Interviewer: The target is an (S)-ureidoglycine aminohydrolase cupin domain-containing protein from Actinomycetes: MVGDKAVGEVHWVRTTAADEGKTLFIGLWRSDEQTFPYPFNQDETIHVLEGELLVEYPSGEKVTFVAGDIASFTKGTTTTWTVVKPFKKLFVISD

The starting binder is a nanobody, numbered sequentially along its chain: EVQLVESGGGLVQAGGSLRLSCVASGIKLRFFPLAWYRQPPGNERDWVATIAGDIILYADSVKGRFTVSRDNAKNTLYLQMNSLEPEDTATYYCWDYYTPIWGQGTLVTVSS

This is the structural model for those sequences.
């Protein structure tokens, strides 16, 4: 059975993994409209390039990010992401 | 290239148990969030559970019945499903947040 078509895409710019848990991942990521839980097991900083993203935080706070915005998320934060308009980000994930 | 291969599906009576596996290649699961989704026949995919490091999240419909775990040495994600109900009938997929890709899926059928 062949799997389903992907709803998004990643292009890796840098993938560095160290033996002692130090990592650095940099890439471009895009997604069509969808809603999904987004837990951060590593710090992540994003620069929104296209589209619109609604992020709900554990407090219930909702924040909308659009092209041009820069945001950073702390390891351990559990959010829900809703991609409102086809979305693209540059992301940096580090520990 | 990243690949995810699900297995362990089958036919089971209501109240029974199954353990699903998702073997990953091309990516180290210990660094990235992974999820189980399911697609009931004729319906859209529904989120089931997510594991990200020490963070584990479950959909309300499966809490207390399903358990997610990961074996980093085998690069494998597991879903232990207990107290299965006919409403759990679906094709189950693992999903990698960052790639993002879907596996081929494994069919679970729960008979009443």
């Amino acid at each position: 059975m062949v799997g389903d078509k992907a709803v998004g895409e990643v292009h890796w710019v840098r993938t560095t993994a160290a033996d002692e848990g130090k990592t650095l991942f940099i890439g471009l990521w895009r997604s069509d409209e969808q809603t999904f839980p987004y837990p951060f097991n590593q710090d992540e900083t994003i620069h929104v390039l296209e589209g619109e993203l609604l992020v709900e935080y554990p407090s219930g706070e909702k924040v909308t990010f659009v092209a041009g915005d820069i945001a950073s998320f702390t390891k351990g934060t559990t959010t829900t992401w809703t991609v409102v308009k086809p979305f693209k980000k540059l992301f940096v994930i580090s520990d | 290239e990243v690949q995810l291969v699900e297995s362990g599906g089958g036919l089971v009576q209501a109240g029974g148990s199954l353990r699903l596996s998702c073997v990953a290649s091309g990516i180290k699961l210990r660094f990235f969030p992974l999820a189980w989704y399911r697609q009931p026949p004729g319906n859209e995919r529904d989120w089931v559970a997510t594991i990200a490091g020490d963070i584990i999240l479950y959909a309300d419909s499966v809490k207390g019945r399903f358990t997610v775990s990961r074996d980093n040495a085998k690069n494998t994600l597991y879903l232990q499903m207990n107290s299965l109900e006919p409403e759990d009938t679906a094709t189950y997929y693992c999903w990698d947040y960052y790639t993002p890709i879907w596996g081929q899926g494994t069919l679970v059928t729960v008979s009443s």

Where does it sit?

Designer: Its CDR1 lies against target W12, T23 and F25, and CDR2 covers target P39. CDR3 reaches a largely hydrophobic strand surface that includes target Y38, F91 and I93. All structures and outcomes here are computational predictions, with nothing measured. Each round mutates the best binder so far, the reference.

Interviewer: We begin with A52N and G53Y in CDR2. A52 touches target P39 and N41, and G53 grazes that N41. Is this a stronger or weaker candidate?

Designer: Much weaker, the prediction suggests, with no reliable placement on the target. Both side chains grow, so crowding near target N41 is plausible, though either could be responsible.

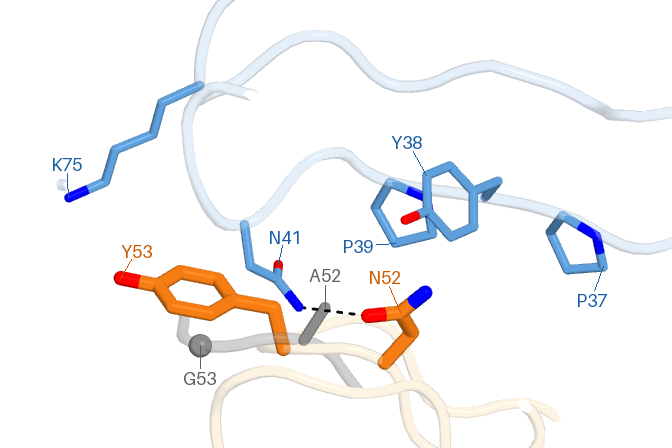
A52N and G53Y near target P39 and N41, with old side chains gray, new ones orange and target residues blue, as in all close-ups. The close-ups each come from a single predicted structure, whose polar contacts are dashed; the text counts only contacts that most of the models share.

Interviewer: Next come F32L and P100A. F32 in CDR1 rests against target W12 and F25, and P100 in CDR3 against target G8 and E9. What happens to complex formation?

Designer: It is predicted to be strongly disfavoured, and no dependable pose emerges. Leucine may cover those aromatics poorly, but this round cannot separate the mutations.

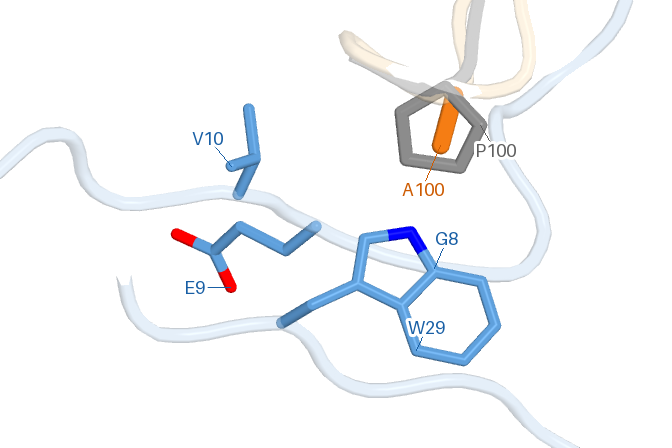
P100A overlaid on the reference pose, near target G8 and E9.

Interviewer: Does P100A alone, at that same contact, strengthen binding?

Designer: Yes, predicted binding strengthens, and this becomes the reference. Alanine still touches target G8 and E9, so contacts don't explain the gain. Perhaps removing proline lets the loop relax. The result also points to F32L as the previous round's liability.

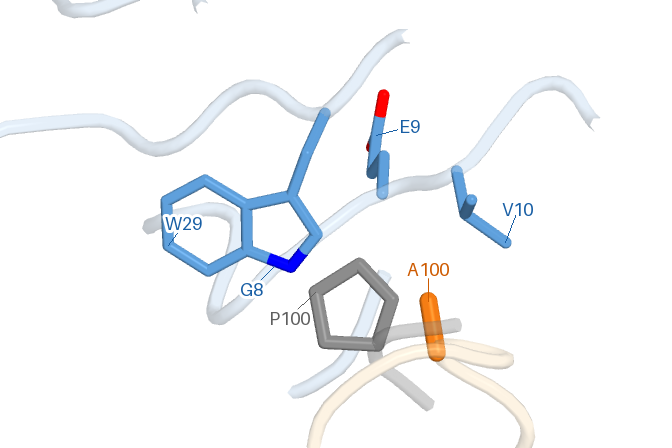
P100A beside target G8, E9 and V10.

Interviewer: Now F32Y, L57F and Y97H. F32 meets target W12 and F25, and L57 in CDR2 meets target P39 and T78. Y97 in CDR3 lies along target F36 to P39, hydrogen-bonding to target W29 and the P37 backbone. Stronger or weaker?

Designer: Far weaker in the model, which cannot settle on a complex. Histidine may lack tyrosine's reach, but the other mutations confound that reading.

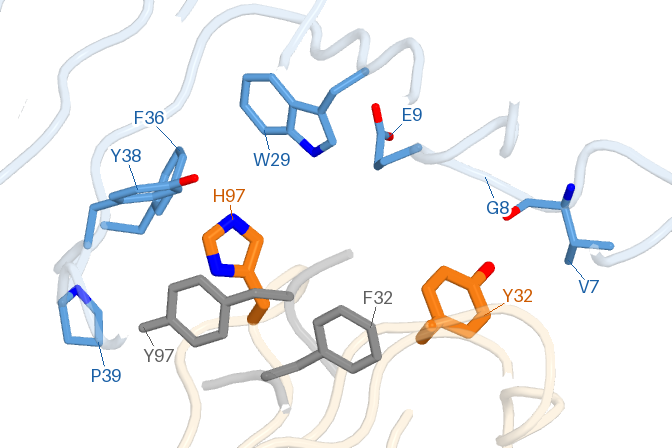
Y97H and F32Y, with target W29, F36, Y38 and P39.

Interviewer: How do Y98F and A100S in CDR3 affect the complex? Y98 contacts target W12, F91 and I93 and hydrogen-bonds to target Y38 and E44. A100 adjoins target G8 and E9.

Designer: Its formation is predicted to suffer badly, leaving the pose uncertain. Phenylalanine lacks the hydroxyl suited to those polar partners, a plausible cost, though serine may contribute.

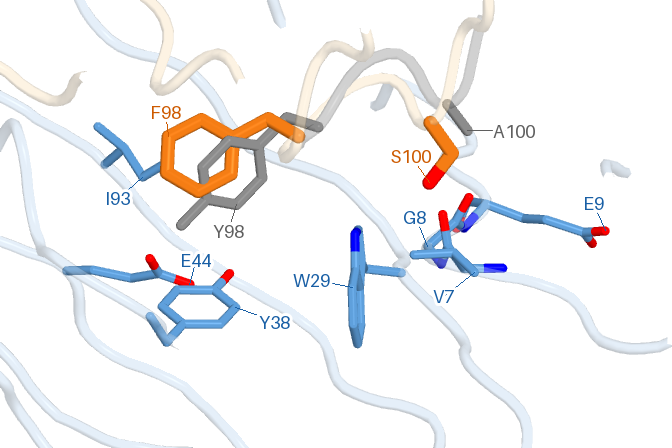
Y98F and A100S overlaid on the reference pose, near target E9, Y38 and E44.

Interviewer: L29I and L34M in CDR1 come with I56T in CDR2. None of these positions steadily touches the target. Does binding strengthen?

Designer: It does, by prediction, and all three enter the reference. They still make no steady contact. Elsewhere, binder R70 gains a hydrogen bond to target N41, and binder T99 meets target V10, while binder A100 leaves target E9. I infer an indirect adjustment of the loops, attributable to no single mutation.

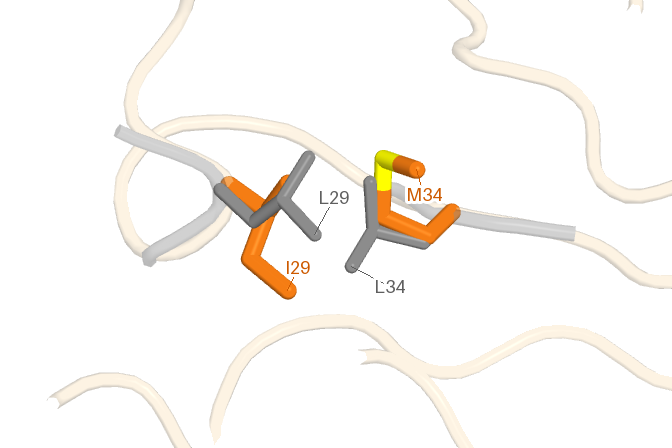
L29I and L34M, with no target residue close enough to draw.

Interviewer: Take F31S, F32L and I55F. F31 in CDR1 touches target T23 and F25, its backbone bonding to target N41. F32 meets target W12 and F25, and I55 in CDR2 covers target P39, G76 and T78. What kind of candidate results?

Designer: A much weaker one, it seems, without a credible modelled pose. CDR1 loses its neighbouring phenylalanines, and F32L is already suspect. The added bulk at binder 55 can't be judged separately.

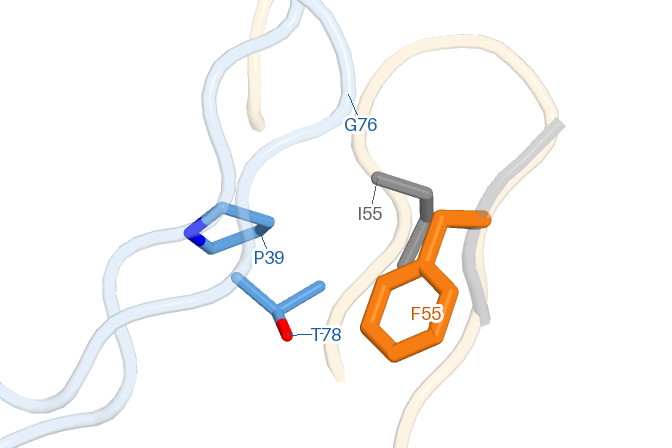
I55F overlaid on the reference pose, by target P39, G76 and T78.

Interviewer: What do you predict for P33M with I55H? P33 in CDR1 touches target N41, and I55 has the contacts just described.

Designer: Complex formation is heavily disfavoured, and the binder's position is unresolved. Losing proline might loosen CDR1, or polar histidine might suit target P39 less than isoleucine does.

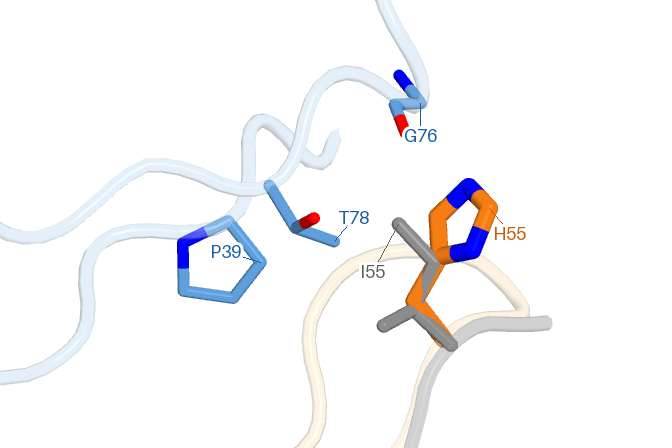
I55H overlaid on the reference pose, by target P39, G76 and T78.

Interviewer: Do L57I and Y97F tighten binding? L57 rests on target P39, while Y97 spans target F36 to P39 with its hydrogen bonds.

Designer: No, predicted binding gets much weaker. I57 still touches target P39, but F97 retains only target F36 and Y38, losing the bonds to W29 and P37. Binder Y98 shifts too, gaining a bond to target K89 but no longer nestling against E44. The missing hydroxyl at binder 97 is my suspect, although it isn't isolated.

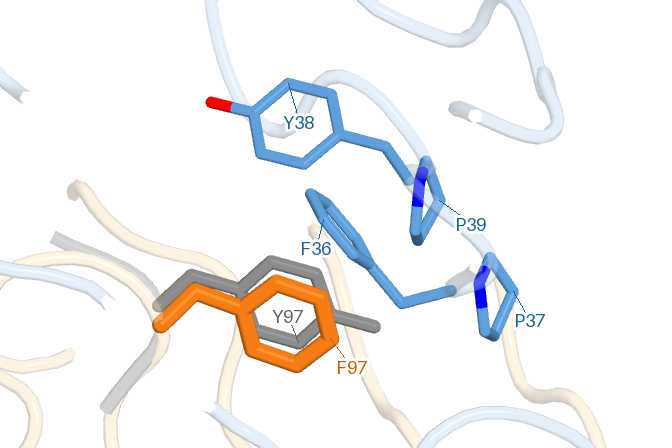
Y97F against target F36, P37, Y38 and P39.

Interviewer: Consider F31Q, P33V and Y98R. F31 and P33 line the patch around target F25 and N41. Y98 sits among target W12, F91 and I93, bonded to Y38 and E44. A stronger candidate or a weaker one?

Designer: Considerably weaker, as modelled, with no trustworthy arrangement. Arginine could in principle pair with target E44, but it puts charge into largely hydrophobic surroundings. The CDR1 mutations may matter as much.

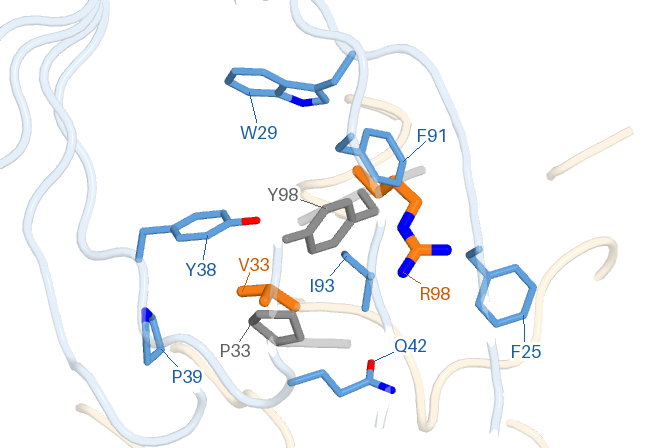
Y98R and P33V, with target F25, Y38, F91 and I93.

Interviewer: How does L57P alone, replacing the leucine against target P39, affect complex formation?

Designer: It is predicted to be sharply disfavoured, and no pose is convincing. Proline shortens the side chain and removes a backbone hydrogen-bond donor, so it may both uncover target P39 and distort the binder's strand.

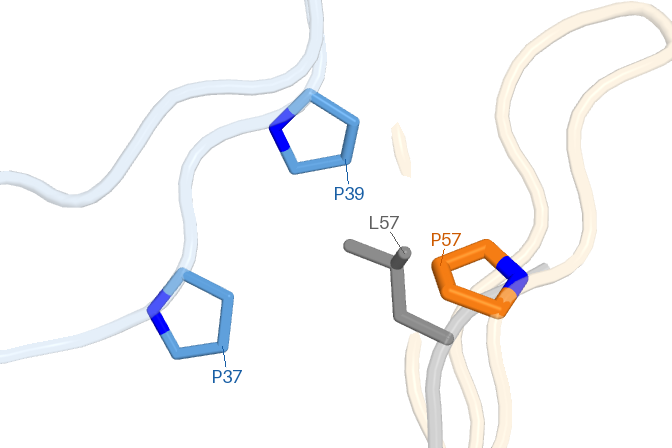
L57P near target P37 and P39.

Interviewer: Then I55P, T99G and A100L. I55 covers target P39, G76 and T78. In CDR3, T99 touches target V10 and W12, and A100 touches target G8. Is binding strengthened?

Designer: No, it is expected to weaken greatly, and the model finds no firm placement. Proline restricts one loop while glycine loosens another, and leucine adds bulk. Any could be at fault.

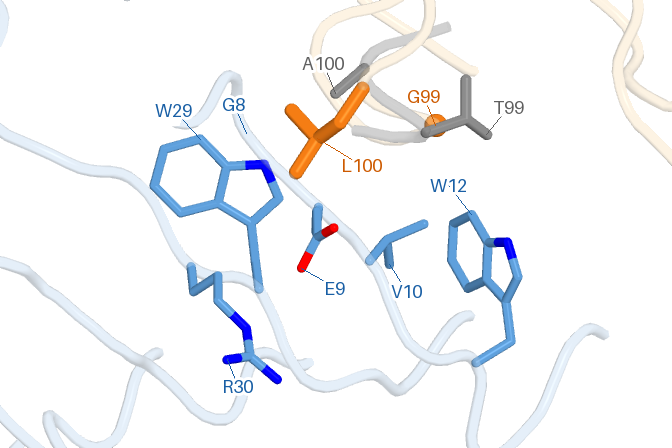
A100L and T99G overlaid on the reference pose, near target G8, V10 and W12.

Interviewer: Would F32M with A52V make a stronger candidate? F32 lies against target W12 and F25, and A52 against target P39 and N41.

Designer: It looks far weaker, with no well-defined predicted complex. Methionine gives up the flat ring, and branched valine may crowd target P39. That fits earlier rounds at both positions without singling out either.

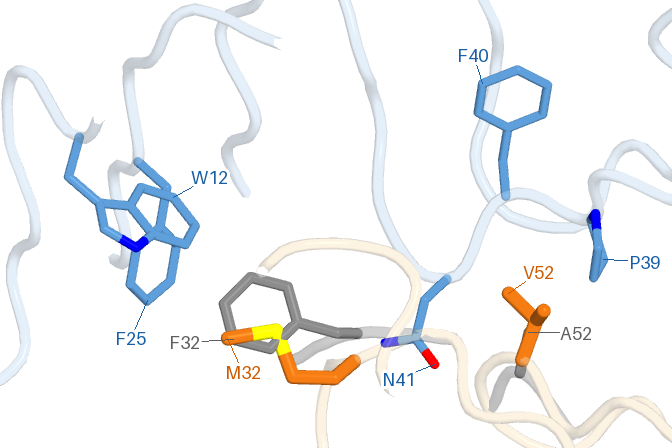
F32M and A52V overlaid on the reference pose, with target W12, F25, P39 and N41.

Interviewer: What is the forecast for R30I, L57K and W95Y? The backbone of R30 in CDR1 bonds to target N41, L57 touches target P39, and W95 in CDR3 touches target F36.

Designer: The complex is predicted to be much less favoured, its geometry unclear. Lysine brings charge to a nonpolar contact, which may hurt, but the three effects are entangled.

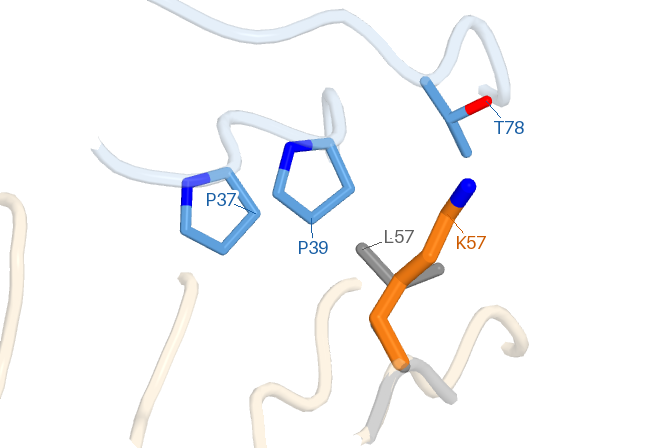
L57K overlaid on the reference pose, near target P37, P39 and T78.

Interviewer: Does T99S, where threonine meets target V10 and W12, strengthen binding?

Designer: No, computed binding gets weaker. Serine only brushes target V7, G8 and V10. Binder Y98 also stops resting against target E44, and binder W102 leaves target V7. Threonine's methyl group probably helps seat the loop in this reference.

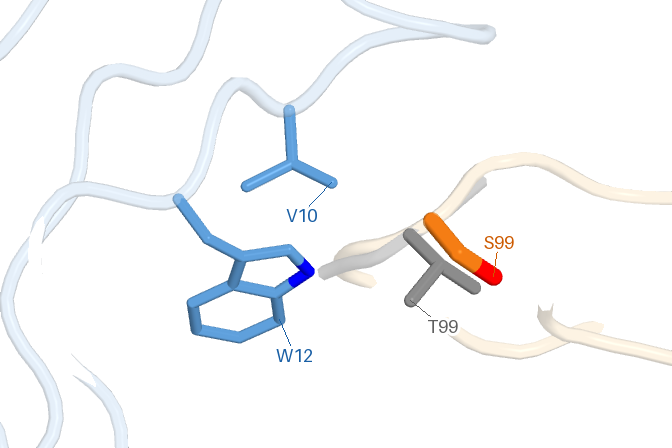
T99S beside target V10 and W12.

Interviewer: Now F31S, Y97R and T99I. F31 contacts target T23 and F25, Y97 target F36 to P39, and T99 target V10 and W12. Stronger or weaker?

Designer: Far weaker, it appears, and the predicted pose is unreliable. Removing aromatic rings from separate patches probably sacrifices hydrophobic contact, while isoleucine's role is unknown.

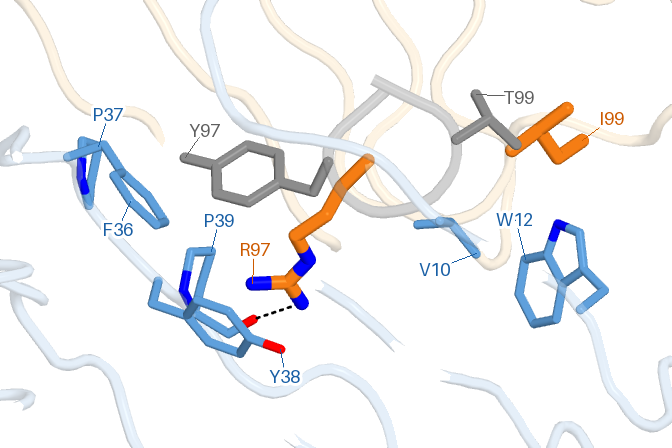
Y97R and T99I, with target V10, W12, F36 and Y38.

Interviewer: And W95V with T99S? W95 touches target F36, and T99 target V10 and W12. How does complex formation respond?

Designer: It is predicted to be favoured, and both mutations join the reference. V95 just grazes target V7, and S99 target G8. Binder Y37 and Y97 now reach target V7, and binder Y98 forms a backbone-to-backbone hydrogen bond with target V10. Some contacts go, including binder Y97 with target P39. Since T99S alone does worse, W95V makes the difference in this pairing. Removing the bulky tryptophan may let the target's N-terminal segment settle closer.

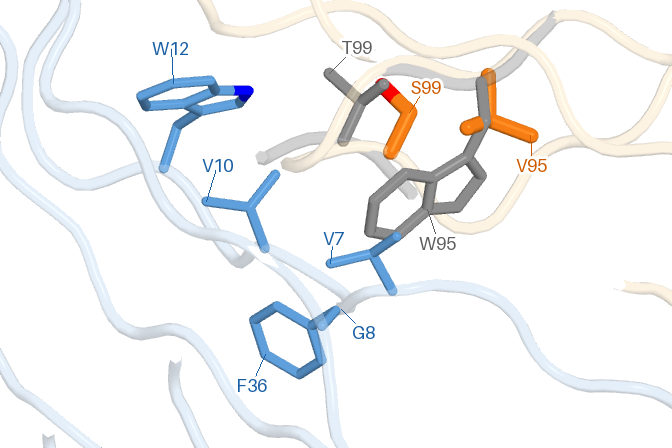
W95V and T99S near target V7, G8, V10 and F36.

Interviewer: Which design is best overall?

Designer: That last one, carrying L29I, L34M, I56T, W95V, T99S and P100A: EVQLVESGGGLVQAGGSLRLSCVASGIKIRFFPMAWYRQPPGNERDWVATIAGDITLYADSVKGRFTVSRDNAKNTLYLQMNSLEPEDTATYYCVDYYSAIWGQGTLVTVSS

It is predicted to bind far better than the starting nanobody, with moderate confidence in the modelled interface.

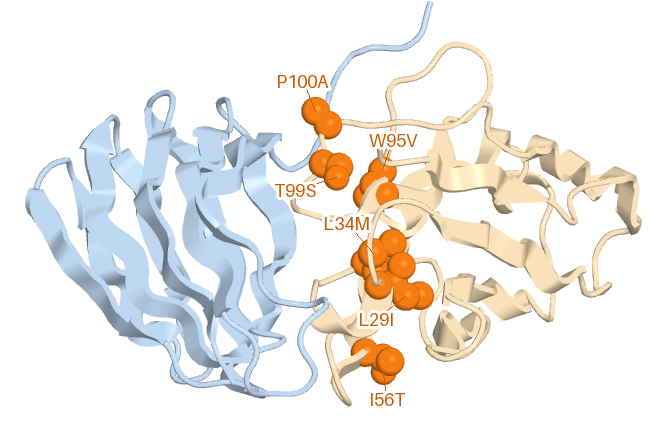
The whole final complex, target pale blue and binder pale orange, with side chains that differ from the start as orange spheres.

Interviewer: So what does this target want from a binder?

Designer: The predictions favour tyrosines at binder 97 and 98, combining ring contact with hydrogen bonding. Y97 lies along target F36 to Y38, while Y98 meets target F91 and I93 and bonds to Y38, E44 and K89. They favour phenylalanines at binder 31 and 32 around target F25. Over target P39, they favour a small residue at binder 52 and aliphatic ones at 55 and 57. Much of this rests on combined mutations, so individual preferences are tentative.

Near the target's N-terminal segment, the models prefer alanine to proline at binder 100, and valine at 95 when paired with serine at 99. Avoid that serine on its own and proline at binder 57, and be wary of stripping the tyrosine hydroxyls or putting charge on the hydrophobic patches.